# Designing a minibinder against the copper chaperone PCu(A)C

A loop phenylalanine stood out in this site on PCu(A)C, a copper chaperone from an Acetobacteraceae bacterium: side chains from two helices of the starting 92-residue minibinder gathered around it. Nothing was assayed, and all structures and effects on binding are a model's predictions.

Target sequence: MRRFACLAATLLAASPALAQTNGLEVAHAWSRPAAAGRVGVVYLTVTDSGTPDRLTGASSPVAEKAELHQSATVNGVATMRPVDGVPVAPGAPAVLGPGGYHLMLRGLKRPLAAGQSFPLTLNFAKAGTLTTTVTVAPFSAAAAGDMNGMGAMHHR

Starting binder: QPLSEEERRGAEEFEAFQEAQREAERYLRENPDFRREFVTVDEDENGVKTVAINLRLFRRLIEIAAKKLGRPLSPAEIEMLAAVLDYDFLQQ

Predicted starting complex, target first:
């Protein structure tokens, strides 16, 4: 009169930990060496395989503040300004690299020396936060996203 | 344990950049007419500042720093000099 022993072998494929990022991934986060009390510059790429989002800010324990900036060049004038965010979507990564968007670390609490690493937390409008590790490259290292090492071909 | 060749070279490269940076900062401090043409800071109605740099005069500044070093600046040195100047002017 007693049932059973149906062990339900539950094999739900667990979503990988990346599902917590809503398809956002940070690649090639790096910076150049910098002195304490000065500015640091961080470059990185955010790819998106999920819903569109915006990179809105960042923080790191190594600095007093982190700001998103954009550079542009028009008619022999380079402009630089803080920006509220960088859009990211499938097929449209957020690229922070020389000559474009970049992340400024203001008020460095310690020097950034080649070979060191430090944590960086990125803020997204929809996904919330995502923490990555920034590697301090040798000063003359080429930009991380440039496989040719010559980033800027002559444009003339 | 002695520094690797890569670590030693990296430290020397950063020291050279810091020398170029100091020379550029010195020149801007000592030449207010040049500085006035070199950089403009505009502020919008929300207090957001845009730094505008005359690239012809930036090239002159790079040459002045290169003369101090006795060699041309590398692409990394030029990039970082631009980034530091952007930060400094935004604080003004």
């Amino acid at each position: 009169m007693r049932r059973f022993a149906c062990l339900a072998a539950t094999l739900l494929a667990a979503s990988p930990a990346l599902a917590q990022t809503n398809g956002l991934e940070v690649a090639h986060a790096w910076s150049r060496p910098a002195a304490a009390g000065r500015v640091g510059v961080v470059y990185l790429t955010v790819t998106d395989s999920g819903t569109p989002d915006r990179l809105t800010g960042a923080s790191s324990p190594v600095a007093e503040k982190a700001e998103l900036h954009q550079s542009a060049t028009v008619n022999g004038v380079a402009t630089m300004r803080p920006v509220d965010g960088v859009p990211v979507a499938p097929g449209a990564p957020a690229v922070l690299g020389p000559g474009g968007y970049h992340l400024m670390l203001r008020g460095l609490k310690r020097p950034l020396a080649a070979g060191q690493s430090f944590p960086l937390t990125l803020n997204f409008a929809k996904a919330g936060t995502l923490t990555t590790t920034v590697t301090v490259a040798p000063f003359s290292a080429a930009a991380a996203g440039d496989m040719n090492g010559m980033g800027a071909m002559h444009h003339r | 344990q002695p520094l690797s060749e890569e670590e030693r070279r990296g430290a020397e490269e950063f020291e050279a950049f810091q020398e170029a940076q100091r020379e550029a900062e010195r020149y801007l401090r000592e030449n207010p007419d040049f500085r006035r043409e070199f950089v403009t800071v505009d502020e919008d109605e929300n207090g957001v500042k845009t730094v505008a740099i005359n690239l012809r005069l930036f090239r002159r500044l790079i040459e002045i720093a290169a003369k101090k070093l006795g060699r041309p600046l590398s692409p990394a040195e030029i990039e970082m000099l631009a980034a530091v100047l952007d930060y400094d002017f935004l604080q003004q």

The binder's helices 1 and 4 met that phenylalanine, target F139, while its strand 2 formed backbone hydrogen bonds with target A78 and M80. Each step made one replacement in the incumbent, the best binder so far.

Step 1. T50V, in strand 2, was predicted to leave binding about the same. Valine lay against target T79 and R81 just as the similarly shaped threonine had, suggesting that the hydroxyl added little. T50 stayed.

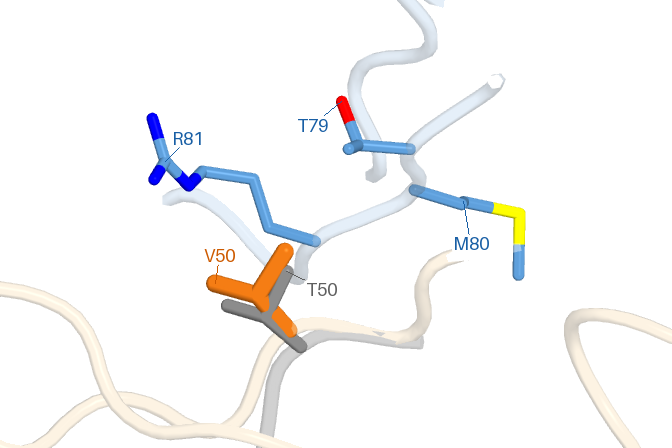
T50V, with the old side chain in gray, the new one in orange, and target T79, M80 and R81 in blue. The close-ups each come from a single predicted structure, whose polar contacts are dashed; only those that persist from model to model count as bonds in the text.

Step 2. L55I, in helix 3, made no real difference to predicted binding. Isoleucine kept the backbone hydrogen bond to target G76 and the packing along G76, V77 and A78. It also reached target T73, to no evident benefit, and was not adopted.

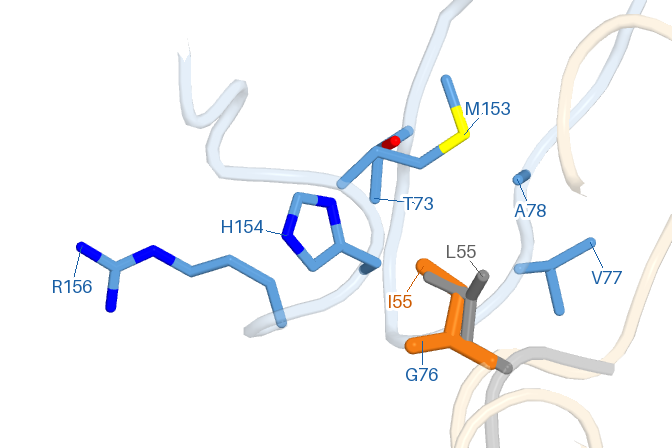
L55I beside target T73, G76, V77 and A78.

Step 3. With L55M, predicted binding held level. Methionine reproduced leucine's contacts, including the bond to target G76, which needs no particular side chain. The position seemed to accept various aliphatic shapes, and L55 remained.

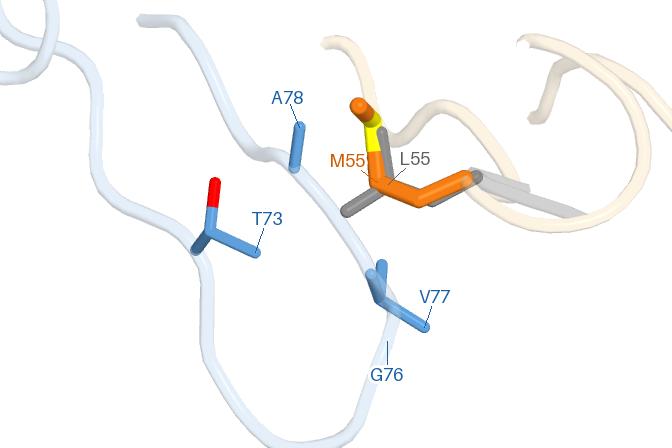
L55M near target T73, G76, V77 and A78.

Step 4. E25Q, in helix 1, was predicted to weaken binding and was dropped. Glutamate had formed a salt bridge with target R38, which glutamine only grazed, and some packing on target A35, V41 and F139 also went. Since the two side chains are close in size, the lost charge was the likely cause.

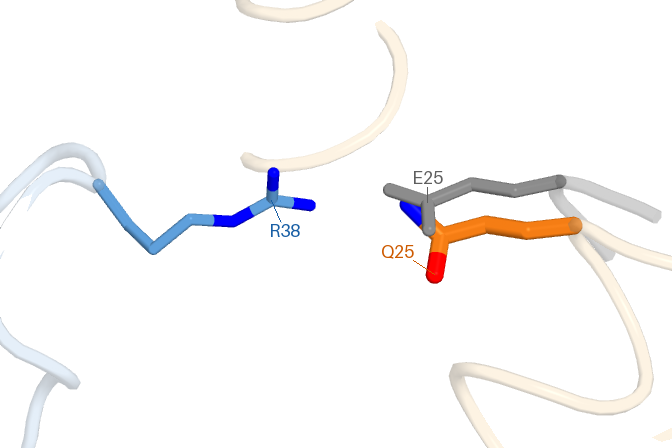
E25Q with target R38.

Step 5. E79K, in helix 4, left predicted binding much as it was. Lysine gave up a salt bridge with target R32, a hydrogen bond to Y43 and packing on P98, and merely brushed A143. New contacts from binder M80 to target A142 and A143 may have compensated. The incumbent kept E79.

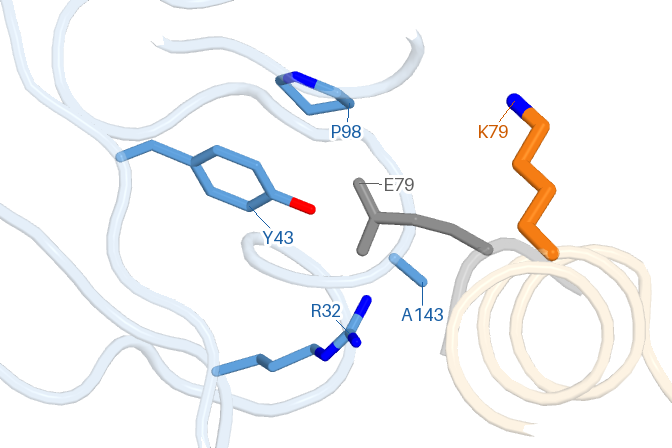
E79K among target R32, Y43, P98 and A143.

Step 6. G10A, in helix 1, had little predicted effect on binding and was not kept. Glycine had made no lasting contact, whereas alanine's methyl group met target P138, apparently too small an addition to matter.

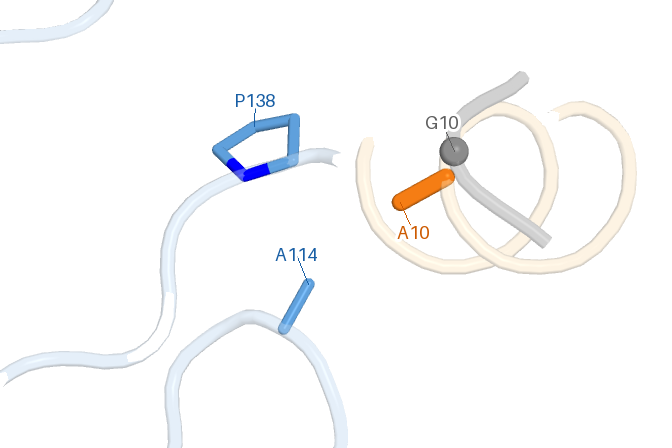
G10A near target A114 and P138.

Step 7. A76G, in helix 4, was predicted to weaken binding, so alanine stayed. Its packing against target F139 and S140 gave way to a backbone hydrogen bond with target D146, and binder E13 lost its bond to S140. Removing the methyl group probably loosened the fit to this loop, and glycine also tends to destabilize helices.

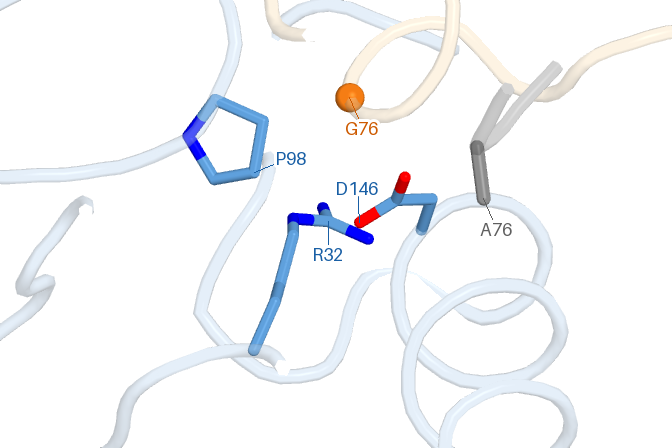
A76G with target R32, P98 and D146, the old binder overlaid on the new pose.

Step 8. F17Y, in helix 1, was neutral for predicted binding and was set aside. Either ring rested on target F139. Contacts with target A35, V41 and P98 lapsed elsewhere, which suggested that losing the first two did not by itself explain steps 4 and 7.

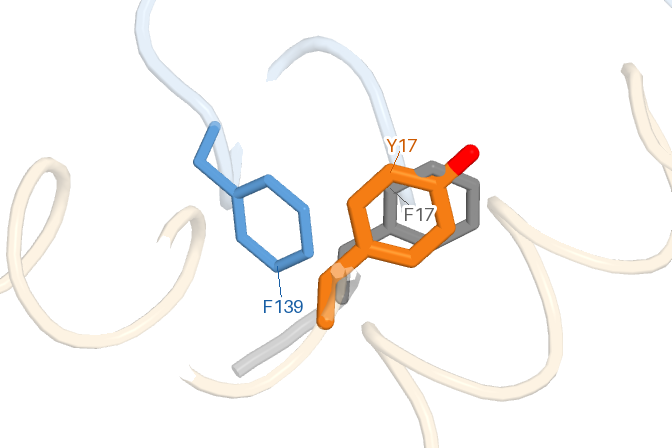
F17Y beside target F139.

Step 9. A83I, in helix 4, was predicted to weaken binding and was discarded. Alanine had scarcely reached target V41 and M104, while isoleucine pressed on target M80. Some contacts appeared elsewhere, but binder E13, F14 and L55 lost theirs with target S140, A35 and V77, respectively. Isoleucine branches close to the backbone and may have fitted only by disturbing the wider interface.

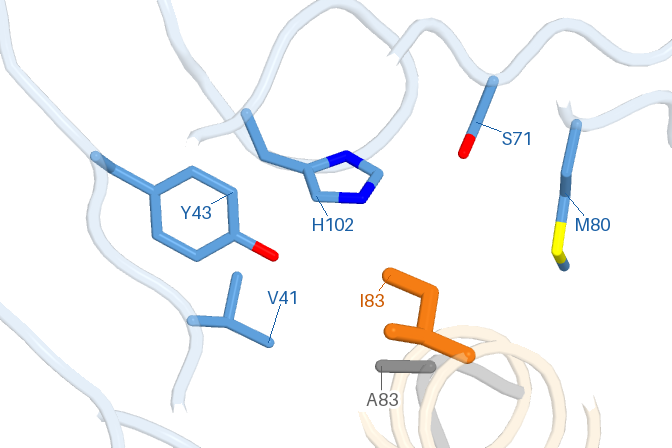
A83I among target V41, Y43, S71, M80 and H102.

Step 10. Predicted binding hardly moved with A52L, in strand 2. Leucine turned glancing contacts with target V77 and T79 into fuller packing, but covering this surface seemed to be worth little. A52 remained.

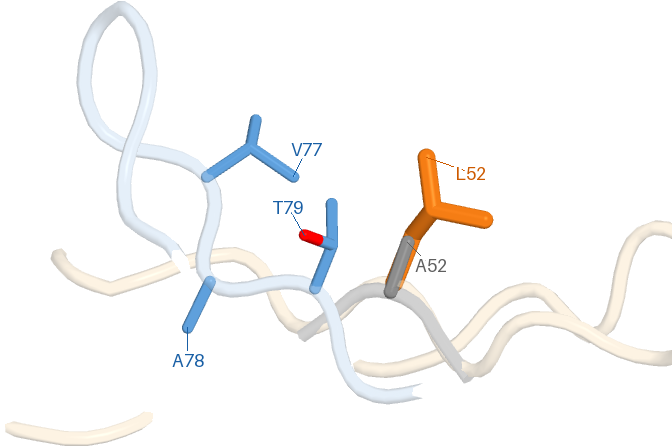
A52L alongside target V77, A78 and T79.

Step 11. I53L, in strand 2, was predicted to bind about as well as the incumbent, which stood. Both isomers held target A78 through a backbone hydrogen bond, so moving the branch apparently spared the strand pairing.

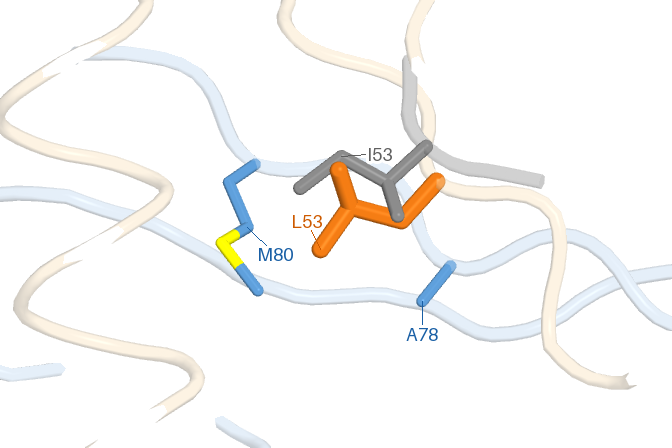
I53L with target A78 and M80.

Step 12. D86K, in helix 4, was predicted to strengthen binding and became the incumbent. Lysine lost aspartate's hydrogen bond to target H69 but still lay against target M80. Meanwhile binder Y87 gained a hydrogen bond to target E67, and binder I53 settled onto target A78. Removing a negative charge from the region facing acidic E67 plausibly helped, as may the longer side chain.

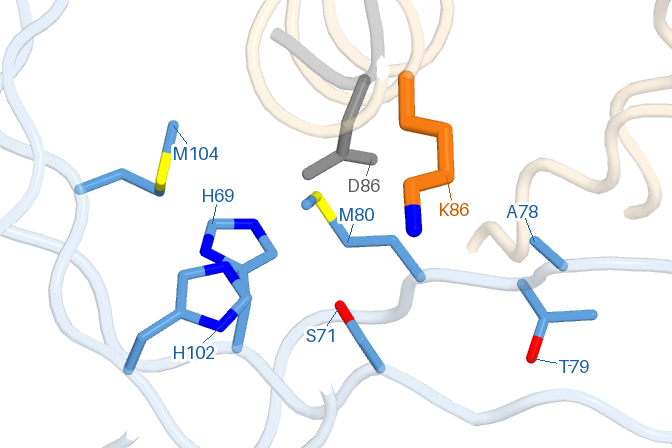
D86K among target H69, S71, M80, H102 and M104.

Step 13. E79T, made with K86 in place, left predicted binding essentially unchanged and was not retained. Threonine lost the bonds to target R32 and Y43 and only skimmed P98. As in step 5, those polar contacts looked dispensable, perhaps because water could satisfy the same groups.

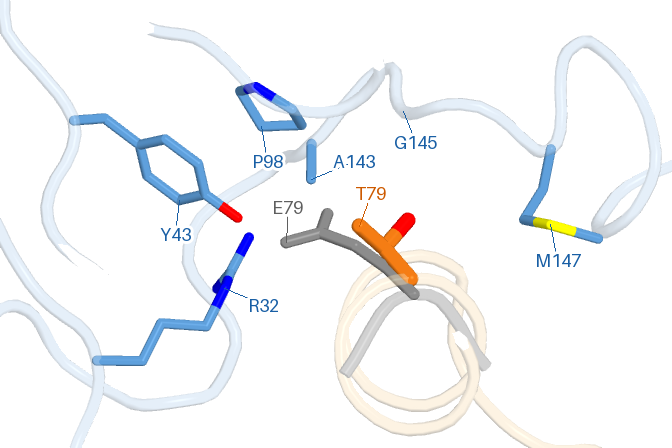
E79T near target R32, Y43 and P98.

Step 14. F14W, in helix 1, brought no clear change in predicted binding. The larger ring covered the same target residues, P33, A34, A35 and F139. A salt bridge appeared between binder D44 and target R81 without evident gain, and F14 stayed.

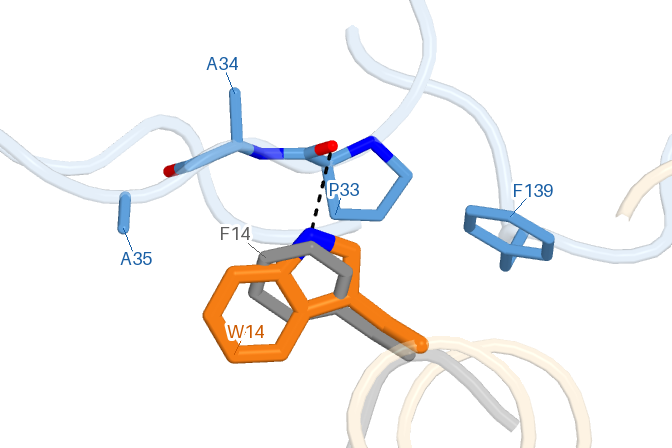
F14W beside target P33, A34, A35 and F139.

Step 15. I53Y was predicted to weaken binding greatly and was rejected. Tyrosine kept the backbone bond to target A78 but no longer packed against it, and the binder shifted. Binder E79 found new partners, while F14, V51 and L55 lost packing on target F139, M80 and V77, respectively. As leucine had been tolerated, the bulky, polar-tipped ring probably did not fit.

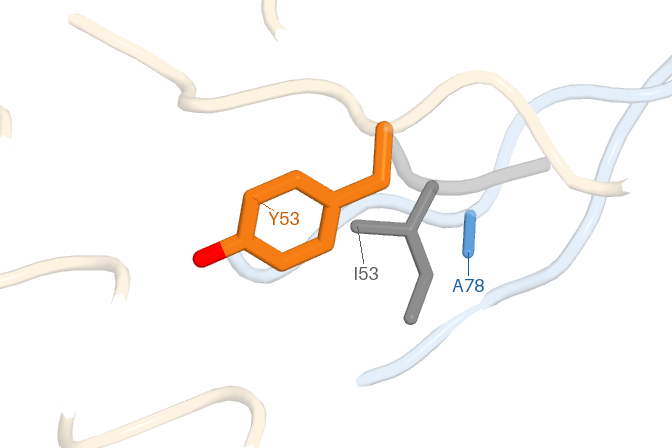
I53Y with target A78.

Step 16. A76F was predicted to weaken binding, and the incumbent stood. The ring lay against target R32 and M147 instead of F139 and S140. Glycine had also given up those loop contacts, so alanine appeared to match the space available.

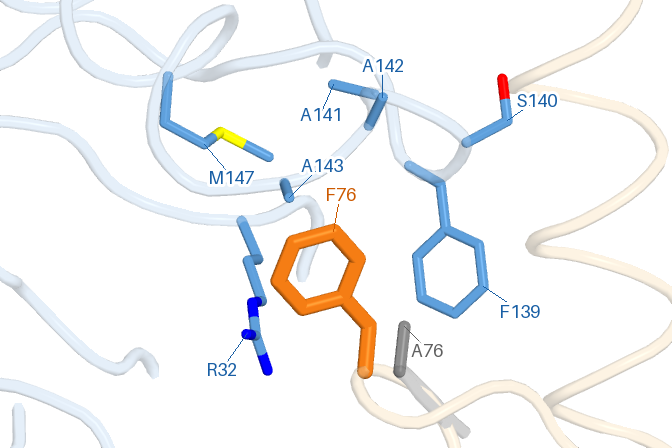
A76F among target R32, F139, S140 and M147.

Step 17. With K86R, predicted binding stayed level, and lysine was retained. Arginine kept the contact with target M80, added one with A78 and hydrogen-bonded to the backbone of T79. The tie suggested that a long, positive side chain mattered more than its exact contacts.

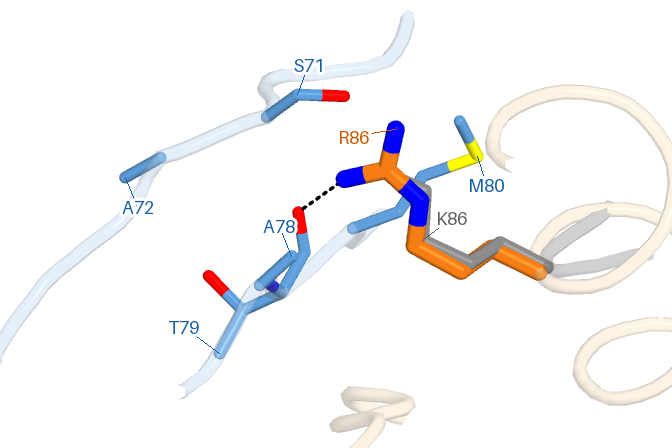
K86R near target A78, T79 and M80.

Step 18. A83L was predicted to strengthen binding and was carried forward. Where alanine had hardly reached target M80 and M104, leucine nestled against both, as well as V41 and H102. It probably filled a largely hydrophobic hollow, branching farther out and suiting a helix better than isoleucine. Isoleucine had been tried before D86K, however, so shape was not the only difference.

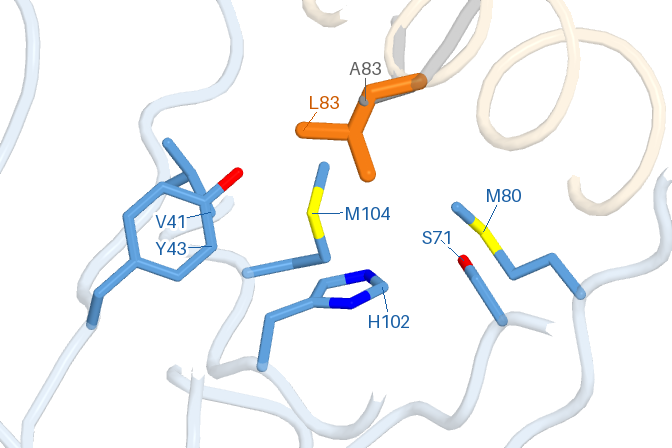
A83L among target V41, M80, H102 and M104.

The best design overall was D86K+A83L. Its interface was modelled with confidence, and its predicted binding was far better than that of the start.

Final binder: QPLSEEERRGAEEFEAFQEAQREAERYLRENPDFRREFVTVDEDENGVKTVAINLRLFRRLIEIAAKKLGRPLSPAEIEMLALVLKYDFLQQ

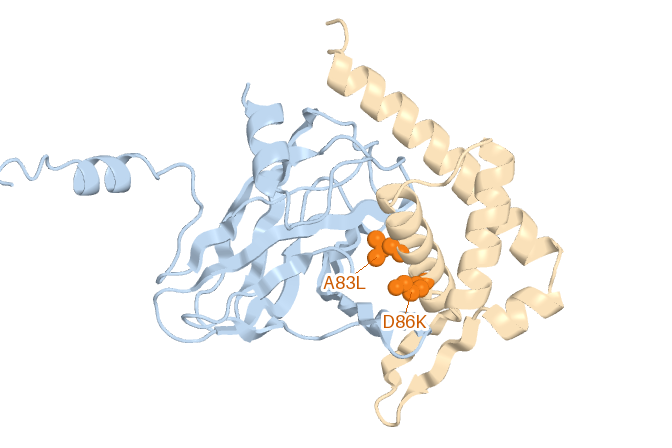
The final complex, with the target in pale blue, the binder in pale orange and the D86K+A83L side chains as orange spheres.

The predictions favored a binder that paired V51 and I53 with the backbone of target M80 and A78, and surrounded target F139 with aromatic residues at 14 and 17 and a small alanine at 76. They favored leucine at 83 for the patch formed by target V41, M80, H102 and M104, lysine or arginine at 86 beside target M80, an acid at 25 facing target R38, and isoleucine or leucine at 53. Binder positions 10, 50, 52, 55 and 79 tolerated the replacements tried, and extra contacts alone did not ensure a gain. The predictions disfavored glutamine at 25, glycine or phenylalanine at 76, isoleucine at 83 and, most of all, tyrosine at 53.